Fitting a nanobody to a DUF19 domain-containing protein

How does a binder grip a surface where acidic side chains, which are costly to strip of water, lie among small nonpolar groups and glycines? That is the problem posed by this site of helices and loops on a DUF19 domain-containing protein from Araneidae. The structures and binding outcomes described here all come from computational prediction, not from experiment.

The target sequence is: MMNLYLKLLHIYLACNLLALAPYFVTSDDSGDETLNFEELEKCFRTVTCDLGDEAFEVTRKCYDILEEENFKFVVNLVKQSAEKAGMQLVADDLDGLHGEYCAFTEEQKTTMYEYNAEPLMDELGAICCNLKKRKQCKNFKSFLRCGLEFVGDFASEGKCQVNGFNK

The starting nanobody, our first working design, is: QVQLVESGGGLVQAGGSLRLSCAASGFTYSIEYMYWYRQAPGKEREWVAAINSSGDTTRYADSVKGRFTISRDNAKNTVYLQMNSLKPEDTAVYYCNVLAKNRNGRGPNYWGQGTQVTVSA

Computed backbone of the complex, before any changes:
């Protein structure tokens, strides 16, 4: 499995993605403020599946940022990673995909997360290093930033545990 | 009151067949997706099959592909699982699961109480 942190750092440096730096790399002398992406993913699962319809609506707002091309990529990636986890999804809209995702076991959700990480970062790099795709790049970055912000908000409220947000 | 009632389980010899049914009632919105899951003793619940609202798209777990067929009758709000060439490894409680869409999008997942399927060697 590719180290996600090293992949993000490479894309960050190569493609001038400085706007995302505060969400992926934290600086400090404490050593405990570094983001843990496994904890981020587990918090995402909790918010999406376990905290009720109002919490799920926060995640929907992030996915609503995605314009057509980026949305199609994310949907296709979710379907591919679900297949790697041993499940073939039947839904083709956000609400259906989330309902199917939330019925998966924790092991299956972890498998999907591990499969998704590299292709997601590869697409971000491909879009954001291409001057013809600046709008698509900005749109995808806005989606990722939204995701980190809602996870941070729920973690700061104690609804899930993510090191670096539970102050 | 929303209800999902599974039926058709039972004891069958290896190589035999069973047809499971799940009747859904009490929904005020359309049922978009219907699913079968199963849980063997001491194991986690696993997905078996899925069907979309029109019934024209079906999906199966690799362990049952080619042996099981999911179908639905939308007039009756009922989903079926035809299970052929049954193996002892198919022994489990089988659960119906539905996802109904409300006017604001996703409603909760609804689960049935389950029906026992036992396949003897």
């Amino acid at each position: 499995m590719m180290n996600l942190y090293l992949k993000l750092l490479h894309i960050y440096l190569a493609c001038n993605l400085l706007a995302l730096a505060p969400y992926f790399v934290t600086s400090d002398d404490s050593g405990d403020e570094t983001l843990n992406f496994e904890e981020l993913e587990k918090c995402f699962r909790t918010v999406t599946c376990d905290l009720g319809d109002e919490a799920f609506e926060v995640t929907r707002k992030c996915y609503d940022i995605l314009e057509e091309e980026n949305f199609k990529f994310v949907v296709n990636l979710v379907k591919q990673s679900a297949e790697k986890a041993g499940m073939q999804l039947v839904a083709d809209d956000l609400d259906g995909l989330h309902g199917e995702y939330c019925a998966f076991t924790e092991e299956q959700k972890t498998t999907m997360y591990e499969y998704n990480a590299e292709p997601l970062m590869d697409e971000l790099g491909a879009i954001c290093c291409n001057l013809k795709k600046r709008k698509q790049c900005k749109n995808f970055k806005s989606f990722l930033r939204c995701g980190l912000e809602f996870v941070g908000d729920f973690a700061s409220e104690g609804k899930c545990q993510v090191n670096g947000f539970n102050k | 009151q929303v209800q999902l009632v599974e039926s058709g389980g039972g004891l069958v010899q290896a190589g035999g067949s069973l047809r499971l049914s799940c009747a859904a009632s009490g929904f005020t919105y359309s049922i978009e997706y219907m699913y079968w899951y199963r849980q063997a003793p001491g194991k986690e619940r696993e997905w078996v099959a899925a069907i979309n609202s029109s019934g024209d798209t079906t999906r199966y777990a690799d362990s049952v592909k080619g042996r099981f067929t999911i179908s639905r009758d939308n007039a009756k709000n009922t989903v079926y699982l035809q299970m052929n060439s049954l193996k002892p490894e198919d022994t489990a409680v089988y659960y119906c699961n539905v996802l109904a869409k409300n006017r604001n999008g996703r409603g909760p997942n609804y689960w049935g109480q389950g029906t026992q399927v036992t396949v003897s060697a």

Residues are numbered sequentially along each chain, not by an antibody scheme, and belong to the nanobody unless identified as the target's.

The first mutant combines Y33K and Y35I in CDR1, the first binding loop. Tyr33 rests against target Val90, Ala91 and Gly96 and hydrogen-bonds to target Asp93, while Tyr35 hydrogen-bonds to target Glu100. Predicted binding is greatly reduced. No reliable bound arrangement emerges, suggesting that at least one tyrosine matters.

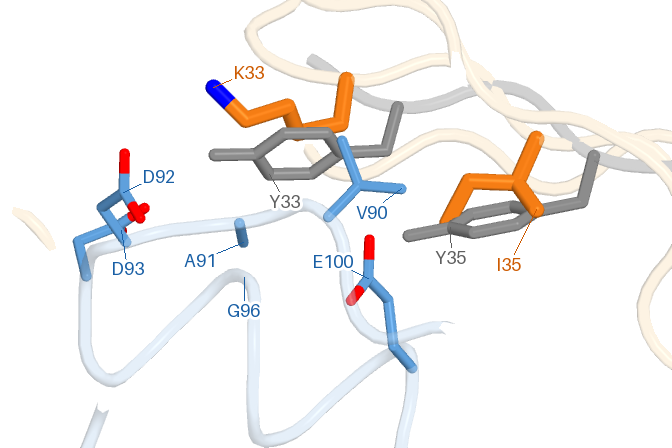
Y33K and Y35I near target Val90, Asp93 and Glu100, with old side chains gray, new ones orange and target residues blue. Dashes in these pictures mark polar contacts in a single prediction; the description keeps to bonds found in a majority of the models.

Next come L99K and R106Y in CDR3. Leu99 lies against target Gly96 and Gly99, and Arg106 against target Phe56 and Asp95. The pair is predicted to diminish binding sharply, leaving the nanobody's placement uncertain. Glycines expose the helix surface to close packing, which may suit leucine, but either replacement could be responsible.

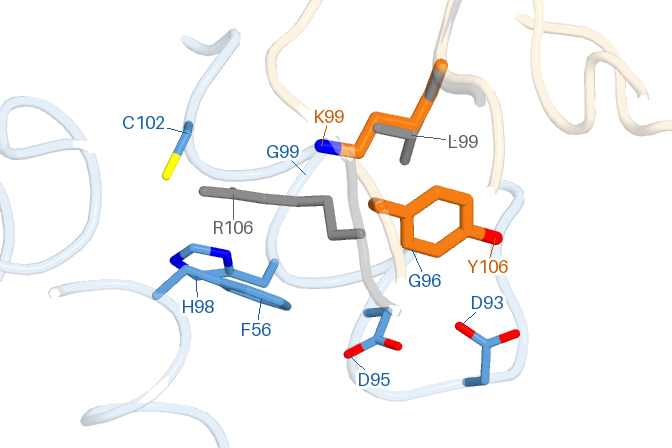
L99K and R106Y with target Phe56, Asp95, Gly96 and Gly99.

S54D and T58I alter two CDR2 residues that make no lasting contact with the target. Predicted binding is improved, and both enter the working design. Neither new side chain engages the target, although the backbone of framework Arg45 gains a hydrogen bond to target Gln108. Any benefit seems indirect.

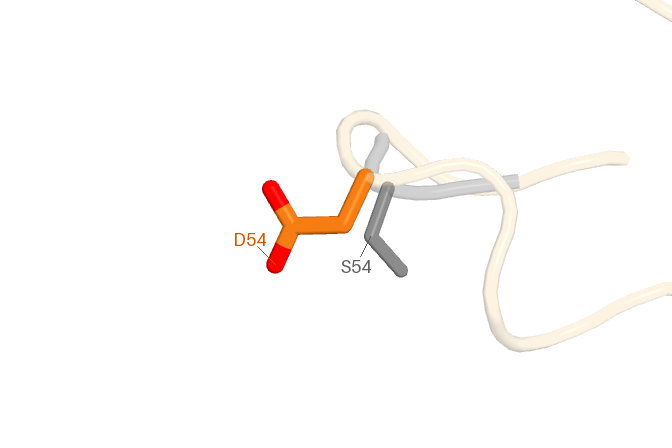
S54D, with no target residue close enough to draw.

Y35D replaces a tyrosine that now touches target Met87 and Val90 as well as bonding to target Glu100. Predicted binding is severely reduced, and no dependable complex forms. Aspartate probably cannot cover the nonpolar pair, and it would bring negative charge toward the glutamate.

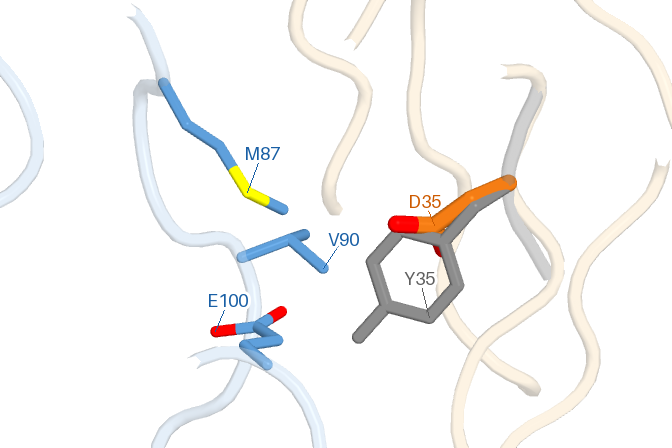
Y35D overlaid on the earlier complex, beside target Met87, Val90 and Glu100.

Y29F and G107Y change a CDR1 tyrosine with no persistent target contact and a CDR3 glycine that grazes target Asp53. Together they are predicted to diminish binding greatly. Without a trustworthy bound structure, the contacts cannot say which replacement is at fault.

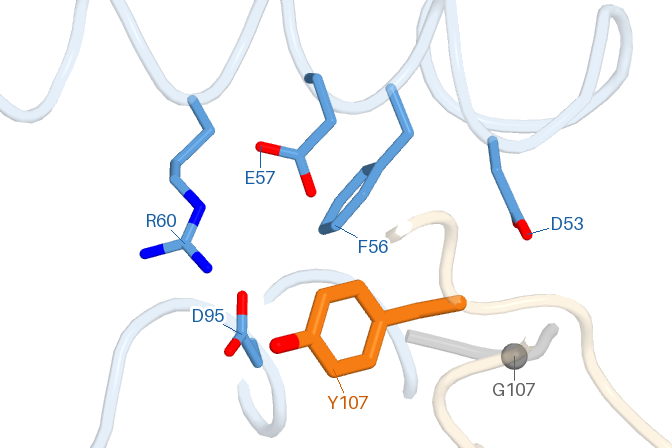
G107Y overlaid on the earlier complex, near target Asp53, Phe56 and Asp95.

Another mutant pairs G107Y with E32G in CDR1. Gly107 only brushes the target, while Glu32 sits near the similarly charged target Asp93. Predicted binding is greatly improved, and both replacements are kept. Tyr107 settles against target Asp95 and Gly96, and Asn104 gains a hydrogen bond to target Asp53, though Tyr33 and Arg45 lose their bonds to target Asp93 and Gln108. Relief of repulsion and new ring packing may both contribute. Evidently the result of G107Y depends on what accompanies it.

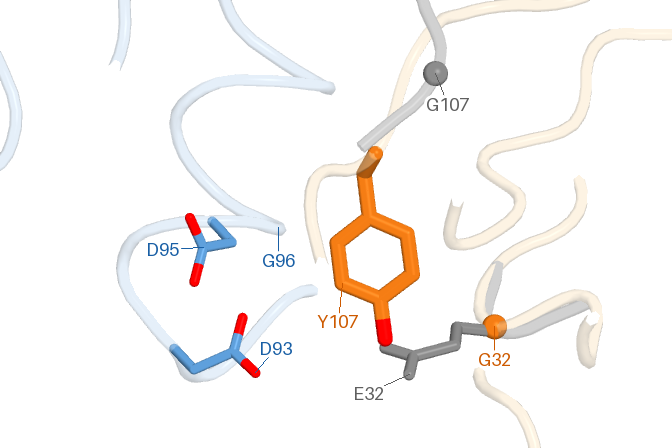
E32G and G107Y near target Asp93, Asp95 and Gly96, with the old binder overlaid on the new complex.

N97Q and L99W enlarge two CDR3 residues. Asn97 skims target Ala103, and Leu99 now contacts target Gly99 and Glu100. This mutant is predicted to diminish binding heavily and has no well-defined placement. There may be too little room beside the helix for the added bulk.

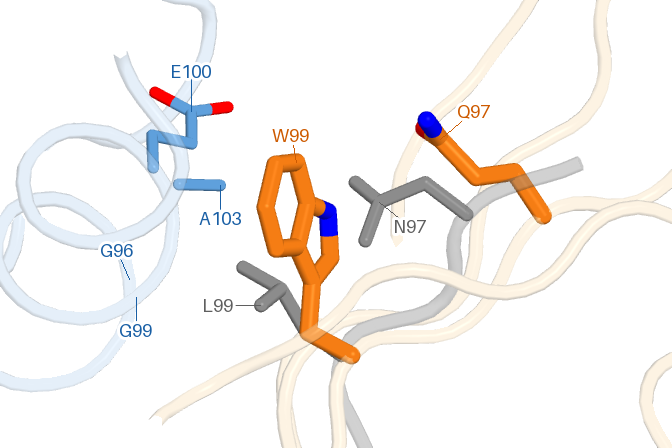
N97Q and L99W with target Gly99, Glu100 and Ala103.

Y33R puts a positive charge in place of the ring lying on target Val90 and Ala91. Predicted binding is sharply reduced, with no convincing complex. Despite the acids nearby, this position seems to depend more on covering a nonpolar patch than on supplying an opposite charge.

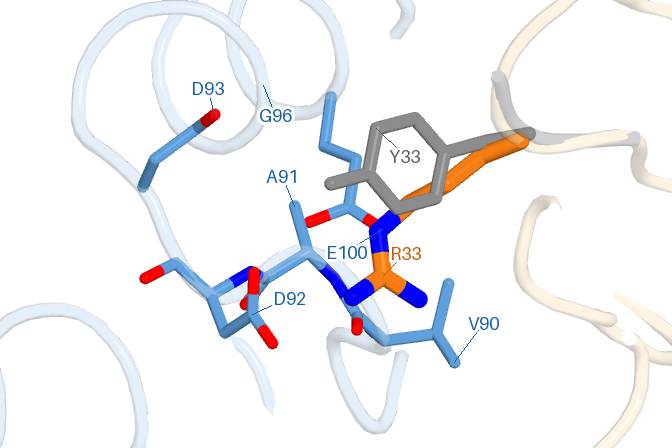
Y33R overlaid on the earlier complex, near target Val90, Ala91, Asp92 and Asp93.

N102D and N109M replace two hydrogen-bonding residues in CDR3. Asn102 bonds to target Asp53, while Asn109 bonds to the backbone of target Gly99 and touches target Ala103. The combination is predicted to diminish binding greatly. Asp102 now faces a like charge, Met109 keeps only the alanine contact, and Asn104 also loses its bond to target Asp53. Repulsion and lost hydrogen bonds plausibly share the blame.

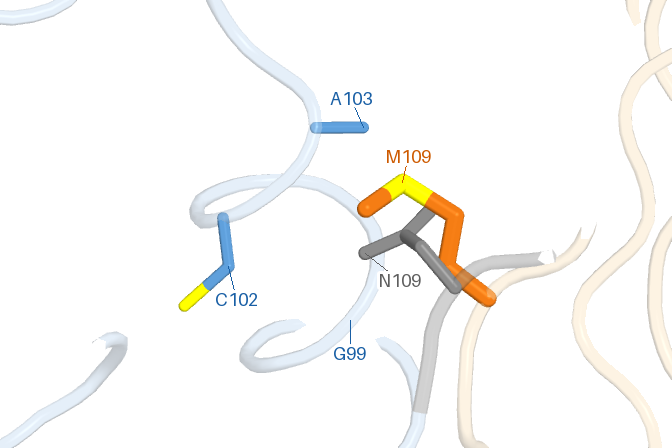
N109M beside target Gly99, Cys102 and Ala103.

N52H and R106W come next. Asn52 in CDR2 scarcely reaches target Val90, whereas Arg106 now lies against target Asp53 and Phe56 and forms salt bridges with target Glu57 and Asp95. Predicted binding is much reduced, and the bound arrangement is unresolved. Tryptophan cannot make those salt bridges, a likely cost, though the histidine may also matter.

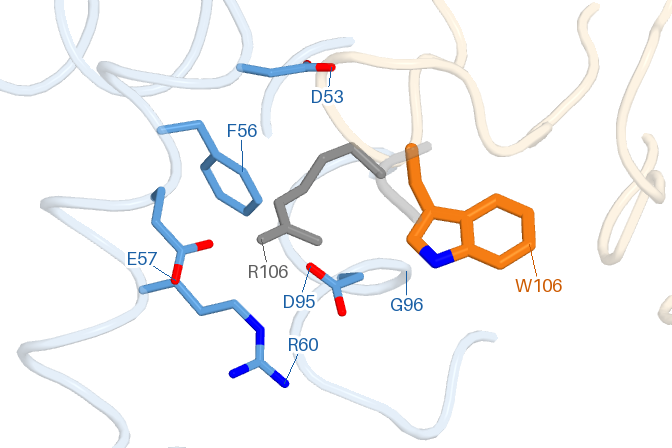
R106W overlaid on the earlier complex, among target Asp53, Phe56, Glu57 and Asp95.

Y33F removes the hydroxyl from the ring on target Val90 and Ala91, and L99I moves a branch in the side chain on target Gly99 and Glu100. These replacements are predicted to diminish binding severely. No reliable complex remains to explain why, but chemically similar residues are not necessarily interchangeable.

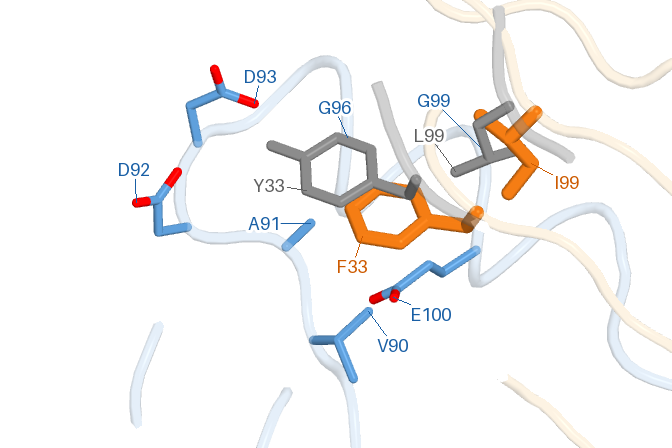
Y33F and L99I with target Val90, Ala91, Gly99 and Glu100.

Y33D and I58V change the same tyrosine over target Val90 and Ala91, along with an isoleucine that has no regular target partner. Predicted binding is greatly reduced, with no settled placement. Trading the ring for an acid near target Asp92 and Asp93 is the likelier cause, although it is not tested alone.

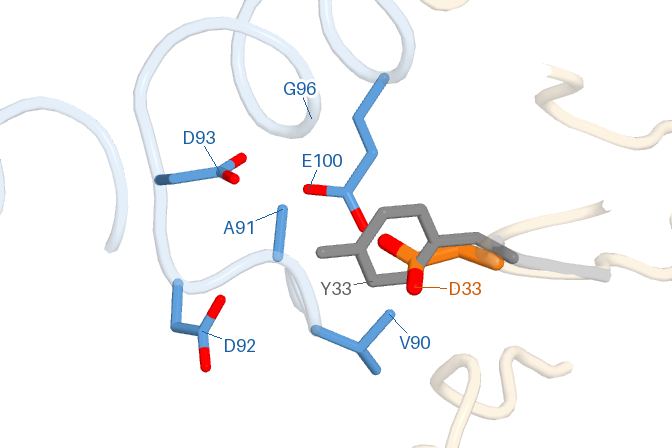
Y33D near target Val90, Ala91, Asp92 and Asp93.

Y33S exchanges that ring on target Val90 and Ala91 for a small hydroxyl-bearing side chain. Predicted binding is reduced. Serine hardly reaches the patch, and although Asn52 and Ser53 gain hydrogen bonds to target Asp92, these apparently do not repay the lost packing.

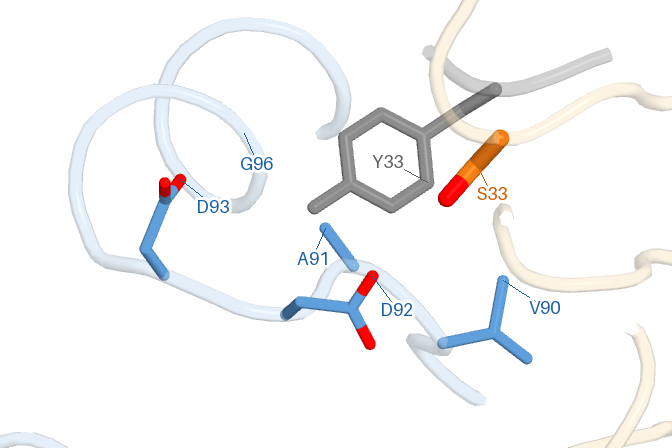
Y33S beside target Val90, Ala91 and Asp92.

T57I alters a CDR2 threonine resting on target Val90. Predicted binding is essentially unchanged, so the working design keeps Thr57. Isoleucine makes the same contact, which suggests that extra nonpolar surface adds little here.

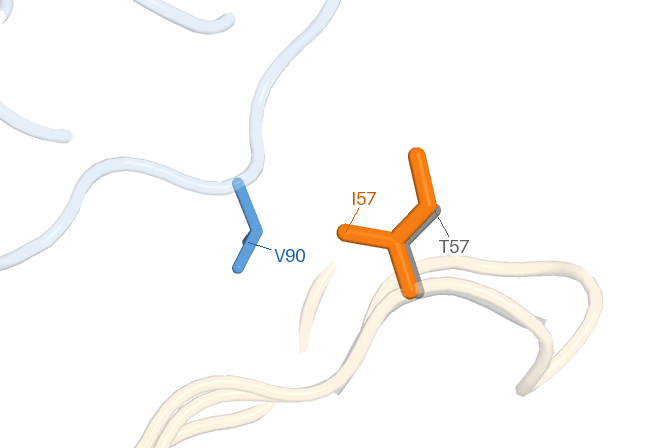
T57I next to target Val90.

P108V replaces a CDR3 proline that has no sustained target contact. It is predicted to boost binding and joins the working design. Valine makes no lasting contact either, but Arg106 trades its salt bridge with target Glu57 for one with target Asp53 and no longer sits close to target Arg60. Arg45 also regains its bond to target Gln108. Releasing proline's backbone constraint may let the loop sit more comfortably.

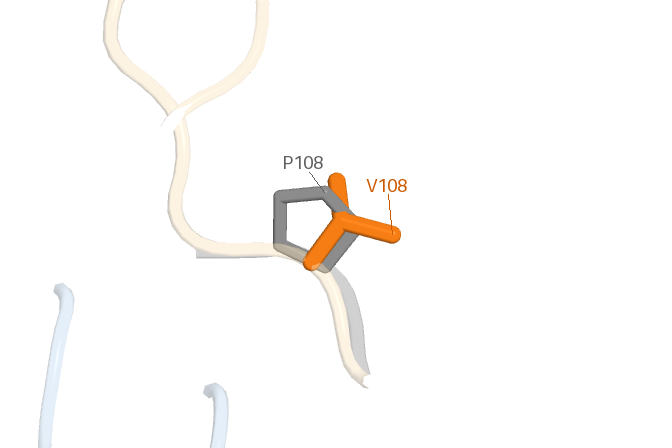
P108V, with no target residue within drawing distance.

A50M and R106Q affect a CDR2 alanine touching target Val90 and the arginine on target Asp53 and Phe56. Predicted binding is reduced, and the nanobody docks differently. Met50 reaches target Val90 and Ala91, while Gln106 loses hold of the target. The missing charge or the added bulk could drive the shift.

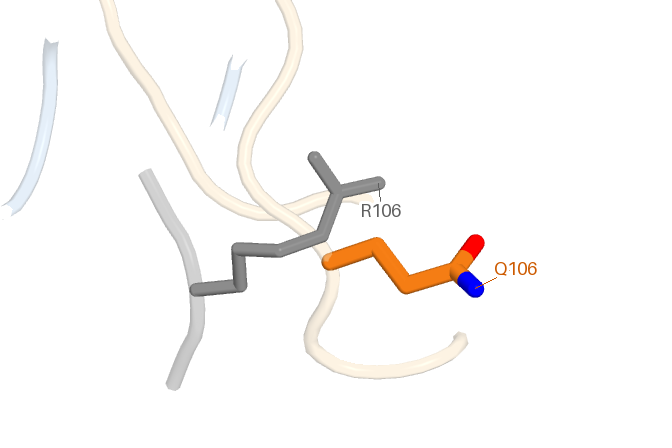
R106Q, with the old binder overlaid on the new complex and no target residue close enough to draw.

R59I and R106Y replace two arginines, one in CDR2 against target Gln88 and Val90, the other salt-bridged to target Asp53. The mutant is predicted to diminish binding. Ile59 retains only the valine contact, and Tyr35 loses touch with target Met87 and Val90. Tyr106 still covers target Asp53 and Phe56 and hydrogen-bonds to target Glu57, but lacks the salt bridge. Losses at either site could explain the result.

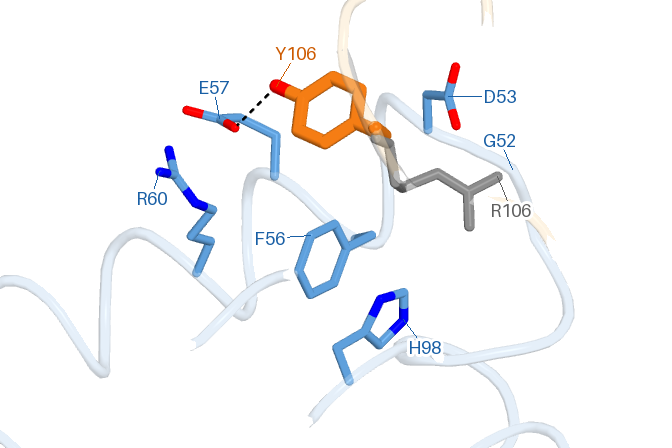
R106Y among target Asp53, Phe56, Glu57 and Arg60.

The best design overall carries E32G, S54D, T58I, G107Y and P108V, and its predicted binding is greatly improved over the start. Its sequence is: QVQLVESGGGLVQAGGSLRLSCAASGFTYSIGYMYWYRQAPGKEREWVAAINSDGDTIRYADSVKGRFTISRDNAKNTVYLQMNSLKPEDTAVYYCNVLAKNRNGRYVNYWGQGTQVTVSA

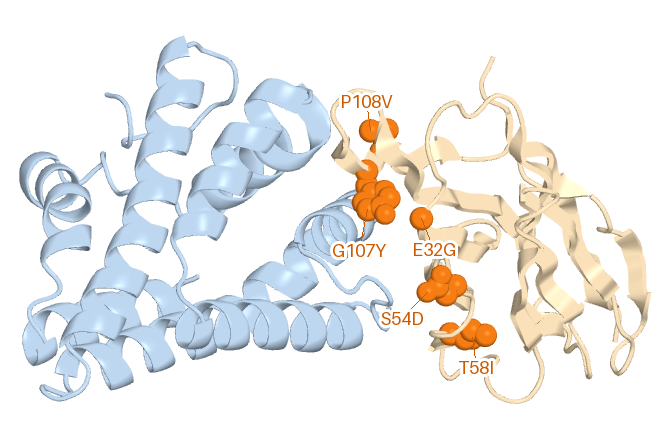
The final complex, with the target pale blue, the binder pale orange and side chains that differ from the start as orange spheres.

The predictions favor a binder that covers the target loop from Met87 to Ala91, here with Tyr33, Tyr35, Trp47, Ala50, Thr57 and Arg59. Tyrosine appears especially suited to positions 33 and 35, offering a ring for packing and hydrogen bonds to target Asp92 and Glu100. Along the glycine-bearing target helix, they favor close packing by Leu99, Tyr107 and Trp111, with Asn109 bonding to the backbone. Around target Asp53, they favor neutral hydrogen-bond donors at 102 and 104 and arginine at 106, with valine preferred to proline at 108.

The predictions argue against acids facing target acids, as at 32, 35 and 102, against giving up either interface tyrosine in CDR1, and against reshaping Leu99 or neutralizing Arg106. The evidence is firmest at 33, 35 and 108, where single replacements isolate the effect; the other preferences rest mostly on paired replacements or modelled contacts.